Side-chain substitutions in a minibinder against a DinB-like domain-containing protein

The target was a DinB-like domain-containing protein from Calditrichota, represented by the sequence: MNEVYRKSLIKNIEENFKDFQSILYSLQQKDSEENRSSSDTLRDFFTTLMAVEEDVFEMRLKKIIDRENPYLPAIIPDKIKRQNYYDDGTLQEVIEKFLEQKKKLIKFLLNVPYGSWEKTGFHEVEGHVTFEEFIRRMIRNDKLNMSQIRDKYIKIDTDK

The starting design was a 63-residue minibinder with the sequence: MTEEEKIKKMAEELSKNPIFMAFALEVIKIGKKNTEKAKEYLEELIEFLKKEDPELAERVLKI

A model of the two together, with the target as the first chain:
Amino acid sequence: MNEVYRKSLIKNIEENFKDFQSILYSLQQKDSEENRSSSDTLRDFFTTLMAVEEDVFEMRLKKIIDRENPYLPAIIPDKIKRQNYYDDGTLQEVIEKFLEQKKKLIKFLLNVPYGSWEKTGFHEVEGHVTFEEFIRRMIRNDKLNMSQIRDKYIKIDTDK
Amino acid sequence: MTEEEKIKKMAEELSKNPIFMAFALEVIKIGKKNTEKAKEYLEELIEFLKKEDPELAERVLKI
């Protein structure tokens, strides 16, 4: 692991942050009636992203930093505590809360020494997995989720 | 289709629900080395999927 590569991974997370901001902007520009019909589904989607980011990705990353090769149980979806992230606010407010959480995560990552990115945890099913590998998975997870949001809720004209 | 290919297709469909995306990616990676472990993990995920998103669970099970 070198400093240039670590910085490139953090840049990818920053790009995902900006892409989620672009999604928020796109949702604000759409017809109000269509947005209202999808609003509860999208609020639940982003609530889920917040919970997964913290309860799956951040939890593993922080354990790896804090311990020597920690045991990482397989995380079953039932253990993700979405109710702790549920918010009665508008879709915009929920997305902004998700973005603020991601900004805090980026700040945390900037303070992790680059040598720590090679540290491992022992995943219950996979065996040894590095901090860097879990970061790559988080980046991919965001990109795939954004693609699904765009395809289902934003790209109406691409199917014509 | 091979058991690994079937597991991969099932996991890809499972990933359409964001609760399950991260775990589906784990299933695919595990399936490259140990199809029995991947199948066991996938079966457990499908039981939770039936409760969370029954229409998606039905589609996954039809693969």

The site was largely helical. The target offered nonpolar surface at Phe45, Val56 and Phe57 and along the stretch from Ala74 to Ile80, which included Pro77. One of its helices presented Glu133, Arg137, Arg140, Asn141, Leu144, Asn145 and Gln148, while Arg60, Arg82 and His123 supplied further polar groups. The starting binder met this surface mainly through a loop containing Pro18 and Ile19, its second helix from Phe20 to Ile30, and its third helix from Tyr41 to Glu52. All structures and binding effects described here were computed, and none was measured.

1. With I19Y and M21L, the predicted affinity of the binder fell far below that of the starting design. In the binder's loop, Tyr19 kept the contacts of isoleucine with target Thr48, Pro77 and Arg82, reached Ile80, and hydrogen-bonded to the Pro77 backbone. In the second helix, Leu21 lay against target Asn141 and Leu144, as methionine had. Binder Pro18 lost touch with target Thr48, but other contacts appeared, so the contacts did not explain so large a loss.

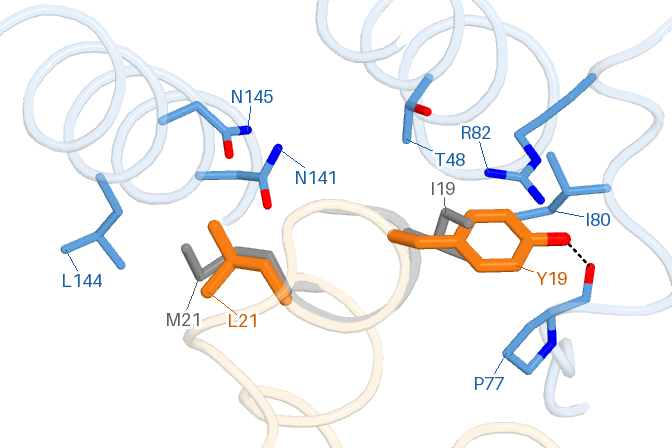
I19Y and M21L near target Thr48, Pro77, Asn141 and Leu144, with old side chains in gray, new ones in orange and target residues in blue. Here and below, any dashes link polar atoms that lie close in one sampled model; a bond that most other predictions lack is treated as absent in the text.

2. The pair I19L and F48V was evaluated against the starting design, and the computed verdict was a gain. Binder Leu19 retained target Thr48, Pro77 and Arg82 and added Ile80, suggesting that leucine's shape suited this patch. In the third helix, Val48 touched only target Asp78, whereas phenylalanine had also covered Ile76 and Pro77. Neither substitution could be credited separately, and both were carried forward.

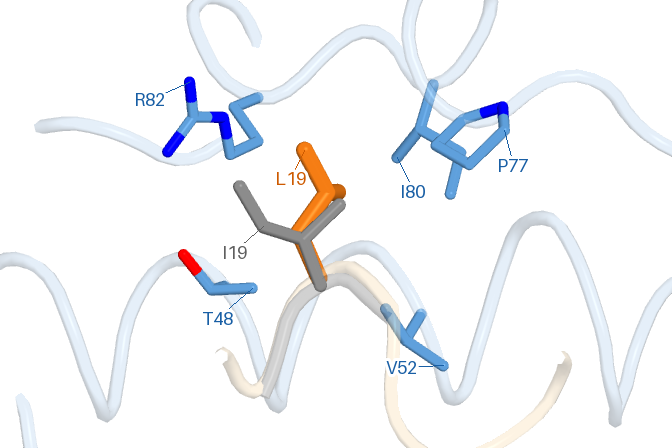
I19L among target Thr48, Val52, Pro77, Ile80 and Arg82.

3. The complex formed by the mutant bearing L45K was predicted to be much looser than that of the best design so far. Leu45, in the binder's third helix, had rested on target Pro77. The lysine instead met target Gln148, with the binder in a different pose. A charged group was probably a poor replacement for a hydrocarbon side chain beside the proline ring.

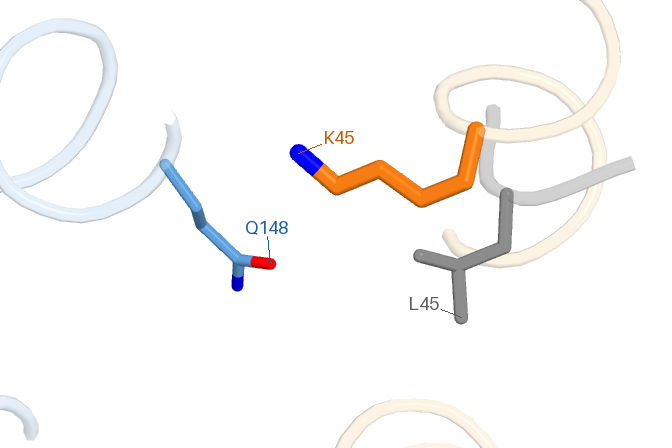
L45K and target Gln148, with the old binder laid onto the new pose.

4. Carrying P18F and M21L, the binder formed a modelled interaction far weaker than that of the best design so far. Phe18 kept the loop's contacts with target Phe45 and Thr48 and added Asp44. Binder Leu21 touched only target Leu144, where methionine had also reached Asn141 and Asn145. The loss may have come from removing proline's constraint on the loop, from the poorer reach of leucine, or from both.

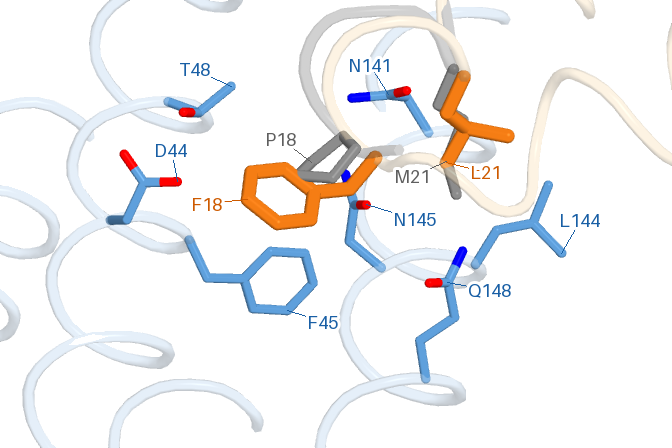
P18F and M21L beside target Asp44, Phe45, Thr48, Asn141, Leu144 and Asn145.

5. Relative to the best design so far, F20Y and A22D produced a poorer predicted binder. In the second helix, Ala22 had sat against target Phe57 and hydrogen-bonded through its backbone to Asn141; aspartate did neither and lay against Val56. Binder residue 20 moved from target Pro77 to Ile80. The pose shifted, taking binder Pro18 from target Phe45 and Thr48 to Leu144, Asn145 and Gln148. A carboxylate facing nonpolar surface was a plausible cause, although it was not tested alone.

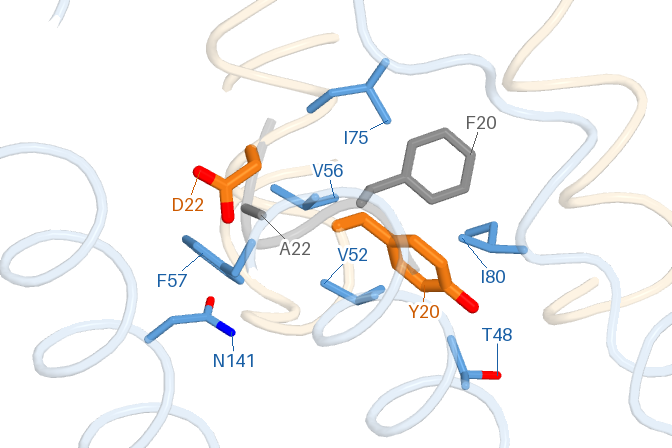
A22D and F20Y with target Val56, Phe57, Ile80 and Asn141.

6. The binder was modified through L19M and F20K, and its expected affinity fell sharply. Met19 in the loop touched the same target residues as leucine had, and Lys20 in the second helix stayed against target Pro77. Elsewhere, the salt bridge between binder Glu52 and target Arg82 disappeared. Lysine may have covered the proline less well than an aromatic ring, or disturbed the nearby charges, but methionine could also have contributed.

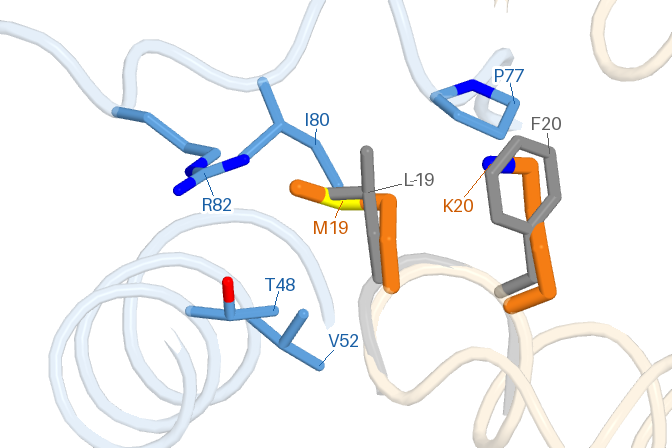
L19M and F20K near target Thr48, Pro77, Ile80 and Arg82.

7. With E52K alone, predicted affinity dropped far below that of the best design so far. This charge reversal in the binder's third helix removed the salt bridge to target Arg82. Lys52 paired instead with target Asp44 and hydrogen-bonded to Thr48, in a shifted pose that drew binder Leu19 off target Pro77 and displaced binder Pro18. The original salt bridge therefore appeared to help hold the binder in register.

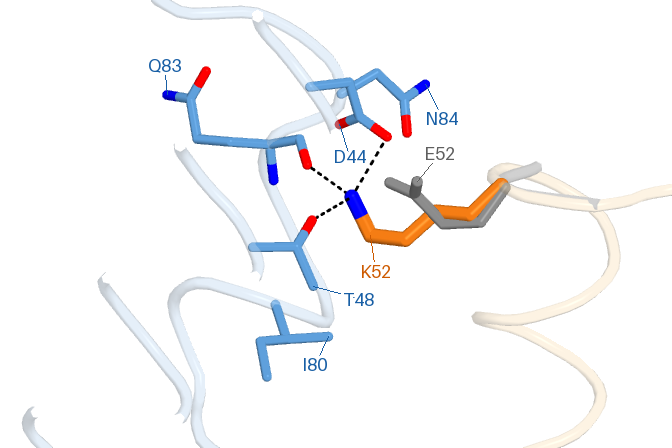
E52K near target Asp44, Thr48 and Ile80, with the old binder laid onto the new pose.

8. For E26K combined with E52R, the computed verdict was a large loss. Glu26, in the binder's second helix, had formed salt bridges with target Arg60 and Arg137 and a hydrogen bond with His123, while binder Glu52 had paired with target Arg82. The mutant could not be placed reliably, so its contacts were unknown. Repulsion was a reasonable inference, since both positions had faced arginines and were now positive themselves.

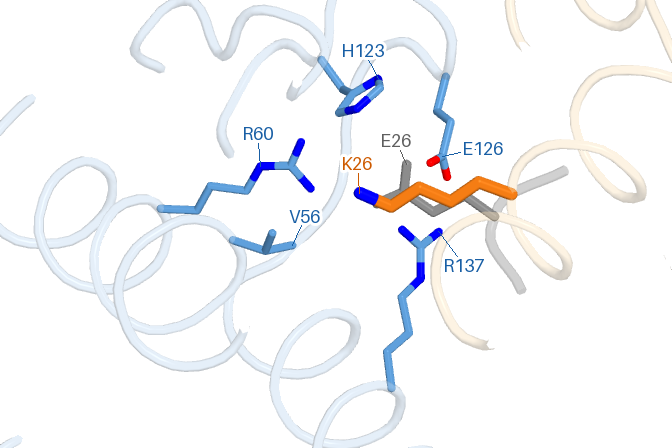
E26K with target Arg60, His123, Glu126 and Arg137.

9. The complex containing M21F and V48Y was predicted to be far looser than that of the best design so far. Binder Phe21 kept target Asn141 and Leu144 but exchanged Asn145 for Arg140, and binder Tyr48 reached target Ile76 as well as Asp78. Nearby, binder Phe23 lost target Val56, and binder Leu25 moved from target Arg140 to Arg137. The added bulk of either ring may have unsettled the seating of the second helix.

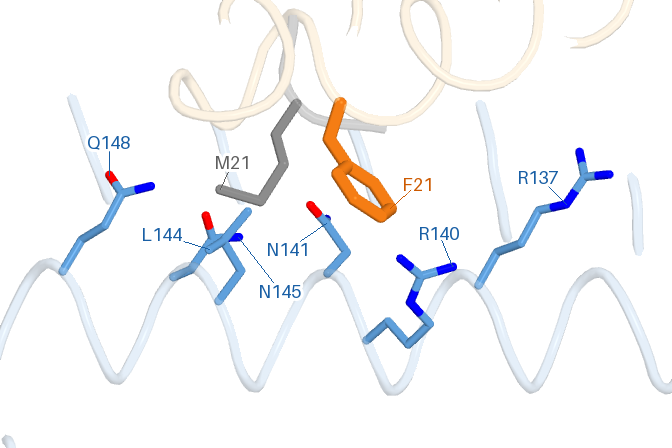
M21F beside target Arg140, Asn141, Leu144 and Asn145.

10. Carrying E26L and K29N, the binder was expected to interact much more weakly than the best design so far. These second-helix substitutions removed the charges that had joined binder Glu26 to target Arg60 and Arg137, and binder Lys29 to target Glu133. No trustworthy arrangement of the complex emerged. As in mutant 8, this accompanied the loss of Glu26, which suggested an anchoring role, although neither mutant isolated it.

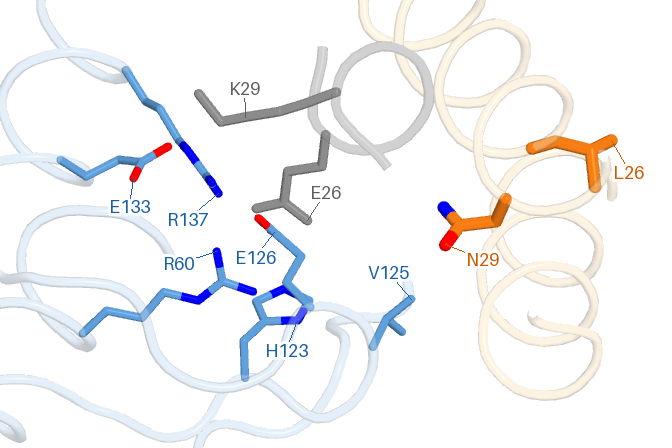
E26L and K29N near target Arg60, His123, Glu133 and Arg137, with the mutant laid onto the earlier design's pose.

11. Relative to the best design so far, V48I made the design a poorer predicted binder. From the third helix, valine had touched only target Asp78, whereas isoleucine also reached Ile76 and Pro77, as the original phenylalanine had. Wider contact thus brought no benefit. Binder Glu52 now lay close to target Asp78, and repulsion between these carboxylates may have outweighed the added packing.

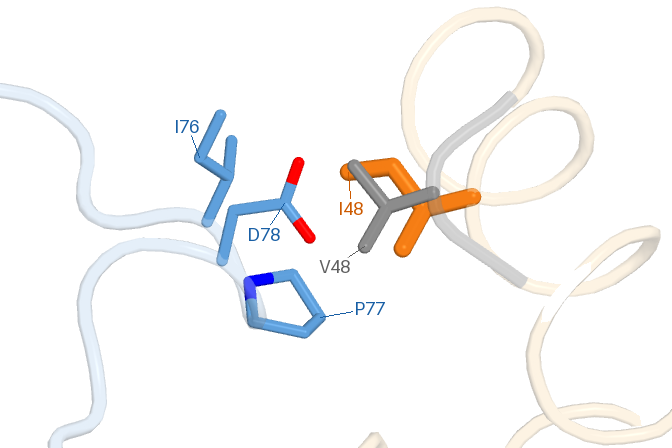
V48I beside target Ile76, Pro77 and Asp78.

12. The binder was modified through L25I, and its computed affinity rose. Leu25, in the second helix, had lain against target Arg140 and Leu144; isoleucine kept both and added Arg137 and Asn141. Binder Tyr41 also gained contact with target Val125. Because the two side chains are isomers, the gain probably reflected shape, with branching nearer the backbone fitting the target helix more closely. L25I was carried forward alongside I19L and F48V.

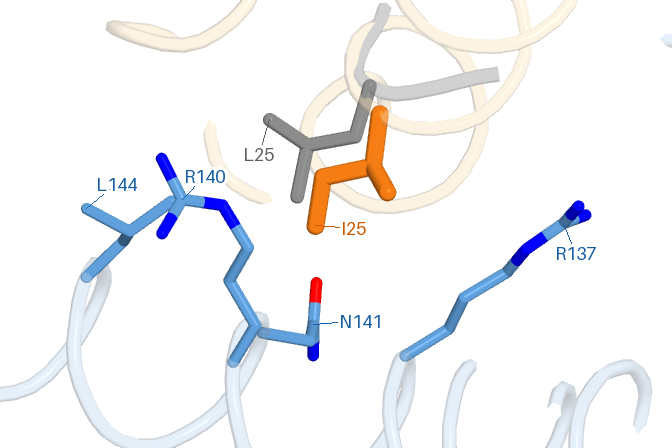
L25I against target Arg137, Arg140, Asn141 and Leu144.

13. With K29A, predicted affinity stayed about where it was. Shortening this second-helix side chain removed its salt bridge to target Glu133, leaving alanine only grazing Glu133 and Arg137. It also removed a positive charge from the vicinity of target Arg136. The attraction and repulsion may have roughly cancelled, or both may have been weak. The substitution was not retained.

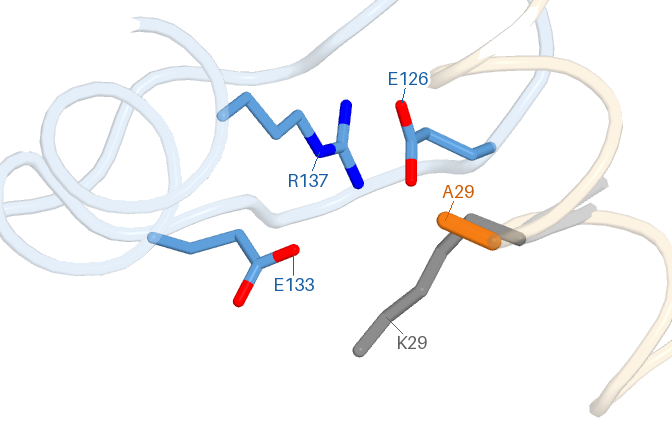
K29A near target Glu126, Glu133 and Arg137.

14. When M21S and F23L were evaluated together, the computed verdict was a gain. Binder Met21 had rested against target Asn141, Leu144 and Asn145, whereas the small, polar serine hydrogen-bonded to both asparagines. Also in the second helix, Leu23 kept target Ile75 and Pro77 and exchanged Ile80 for Val56. Binder Tyr41 gained a hydrogen bond to the backbone of target Ile75. A hydroxyl plausibly suited the amide groups better than a nonpolar side chain, but the two contributions could not be separated. Both substitutions were carried forward.

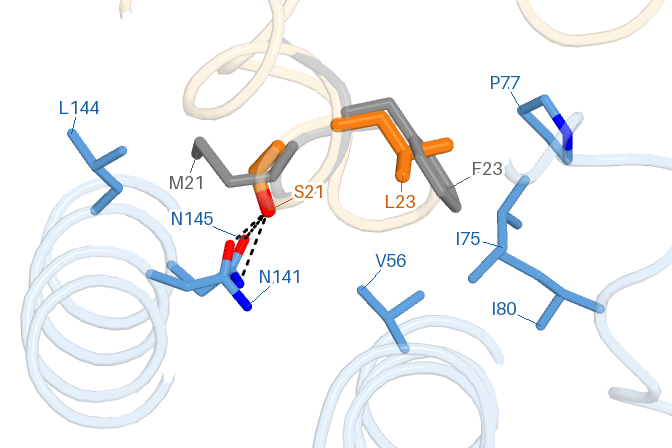
F23L and M21S with target Val56, Ile75, Pro77, Asn141 and Asn145.

15. The complex formed by the mutant bearing A22W and K29Y was predicted to be looser than that of the best design so far. Where binder Ala22 had lain against target Phe57, tryptophan also spread over Val52, Val56, Ile75 and Ile80. Binder Leu23 lost target Val56 and Ile75, and binder Tyr41 lost its hydrogen bond, so the indole seemed to gain surface at the expense of other binder residues. Binder Tyr29 stayed against target Arg137 without the salt bridge to Glu133. That bridge had been dispensable in mutant 13, making tryptophan the likelier, though unproven, cause.

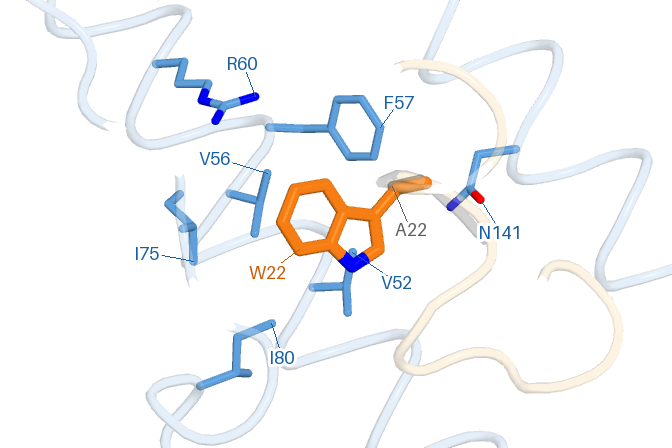
A22W among target Val52, Val56, Phe57, Ile75 and Ile80.

16. Carrying L19H, the binder formed a modelled interaction that roughly matched that of the best design so far. His19 preserved the loop's contacts with target Thr48, Pro77, Ile80 and Arg82 and added a hydrogen bond to the Pro77 backbone. That bond may only have repaid the cost of withdrawing a polar ring from water. Leucine was kept.

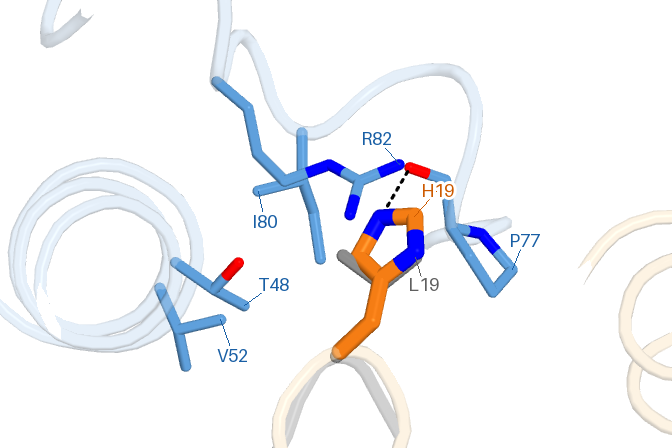
L19H near target Thr48, Pro77, Ile80 and Arg82.

The best design overall was mutant 14, which contained I19L, M21S, F23L, L25I and F48V and was predicted to bind far better than the starting design. Its sequence was: MTEEEKIKKMAEELSKNPLFSALAIEVIKIGKKNTEKAKEYLEELIEVLKKEDPELAERVLKI

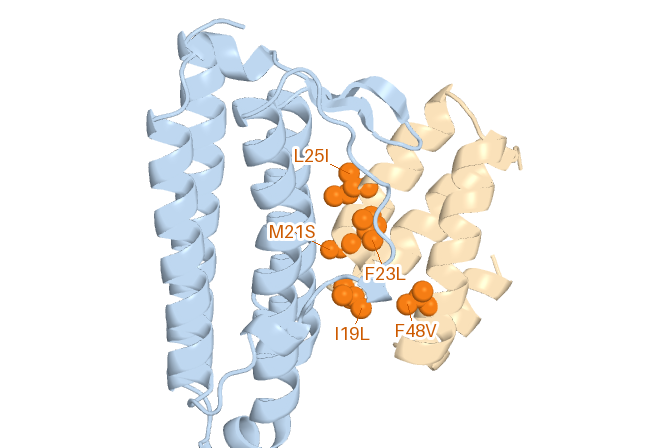
The whole final complex, with the target in pale blue, the binder in pale orange and the side chains that differ from the start as orange spheres.

Taken together, the predictions favored nonpolar side chains of moderate size around target Pro77, supplied by binder Leu19, Leu23 and Leu45 alongside the aromatic Phe20, with binder Pro18 against target Phe45 and Thr48. Histidine was tolerated at binder position 19. Small residues were preferred at positions 22 and 48, with alanine facing target Phe57 and valine doing better than isoleucine. Along the target helix bearing Asn141, the predictions favored isoleucine at binder position 25 and, at least in combination with Leu23, a hydrogen-bonding serine at position 21.

The predictions also favored acidic residues opposite the target's arginines, namely binder Glu26 at target Arg60 and His123 and binder Glu52 at target Arg82, whereas the charge of binder Lys29 was dispensable. The clearest changes to avoid were lysine at binder position 45 or 52. Paired substitutions argued less directly against replacing Pro18, Phe20 or Glu26, against leucine or phenylalanine at position 21, and against charge or bulk at position 22. Extra contacts alone did not reliably improve predicted binding, and the gains came from side chains of equal or smaller size that preserved the pose.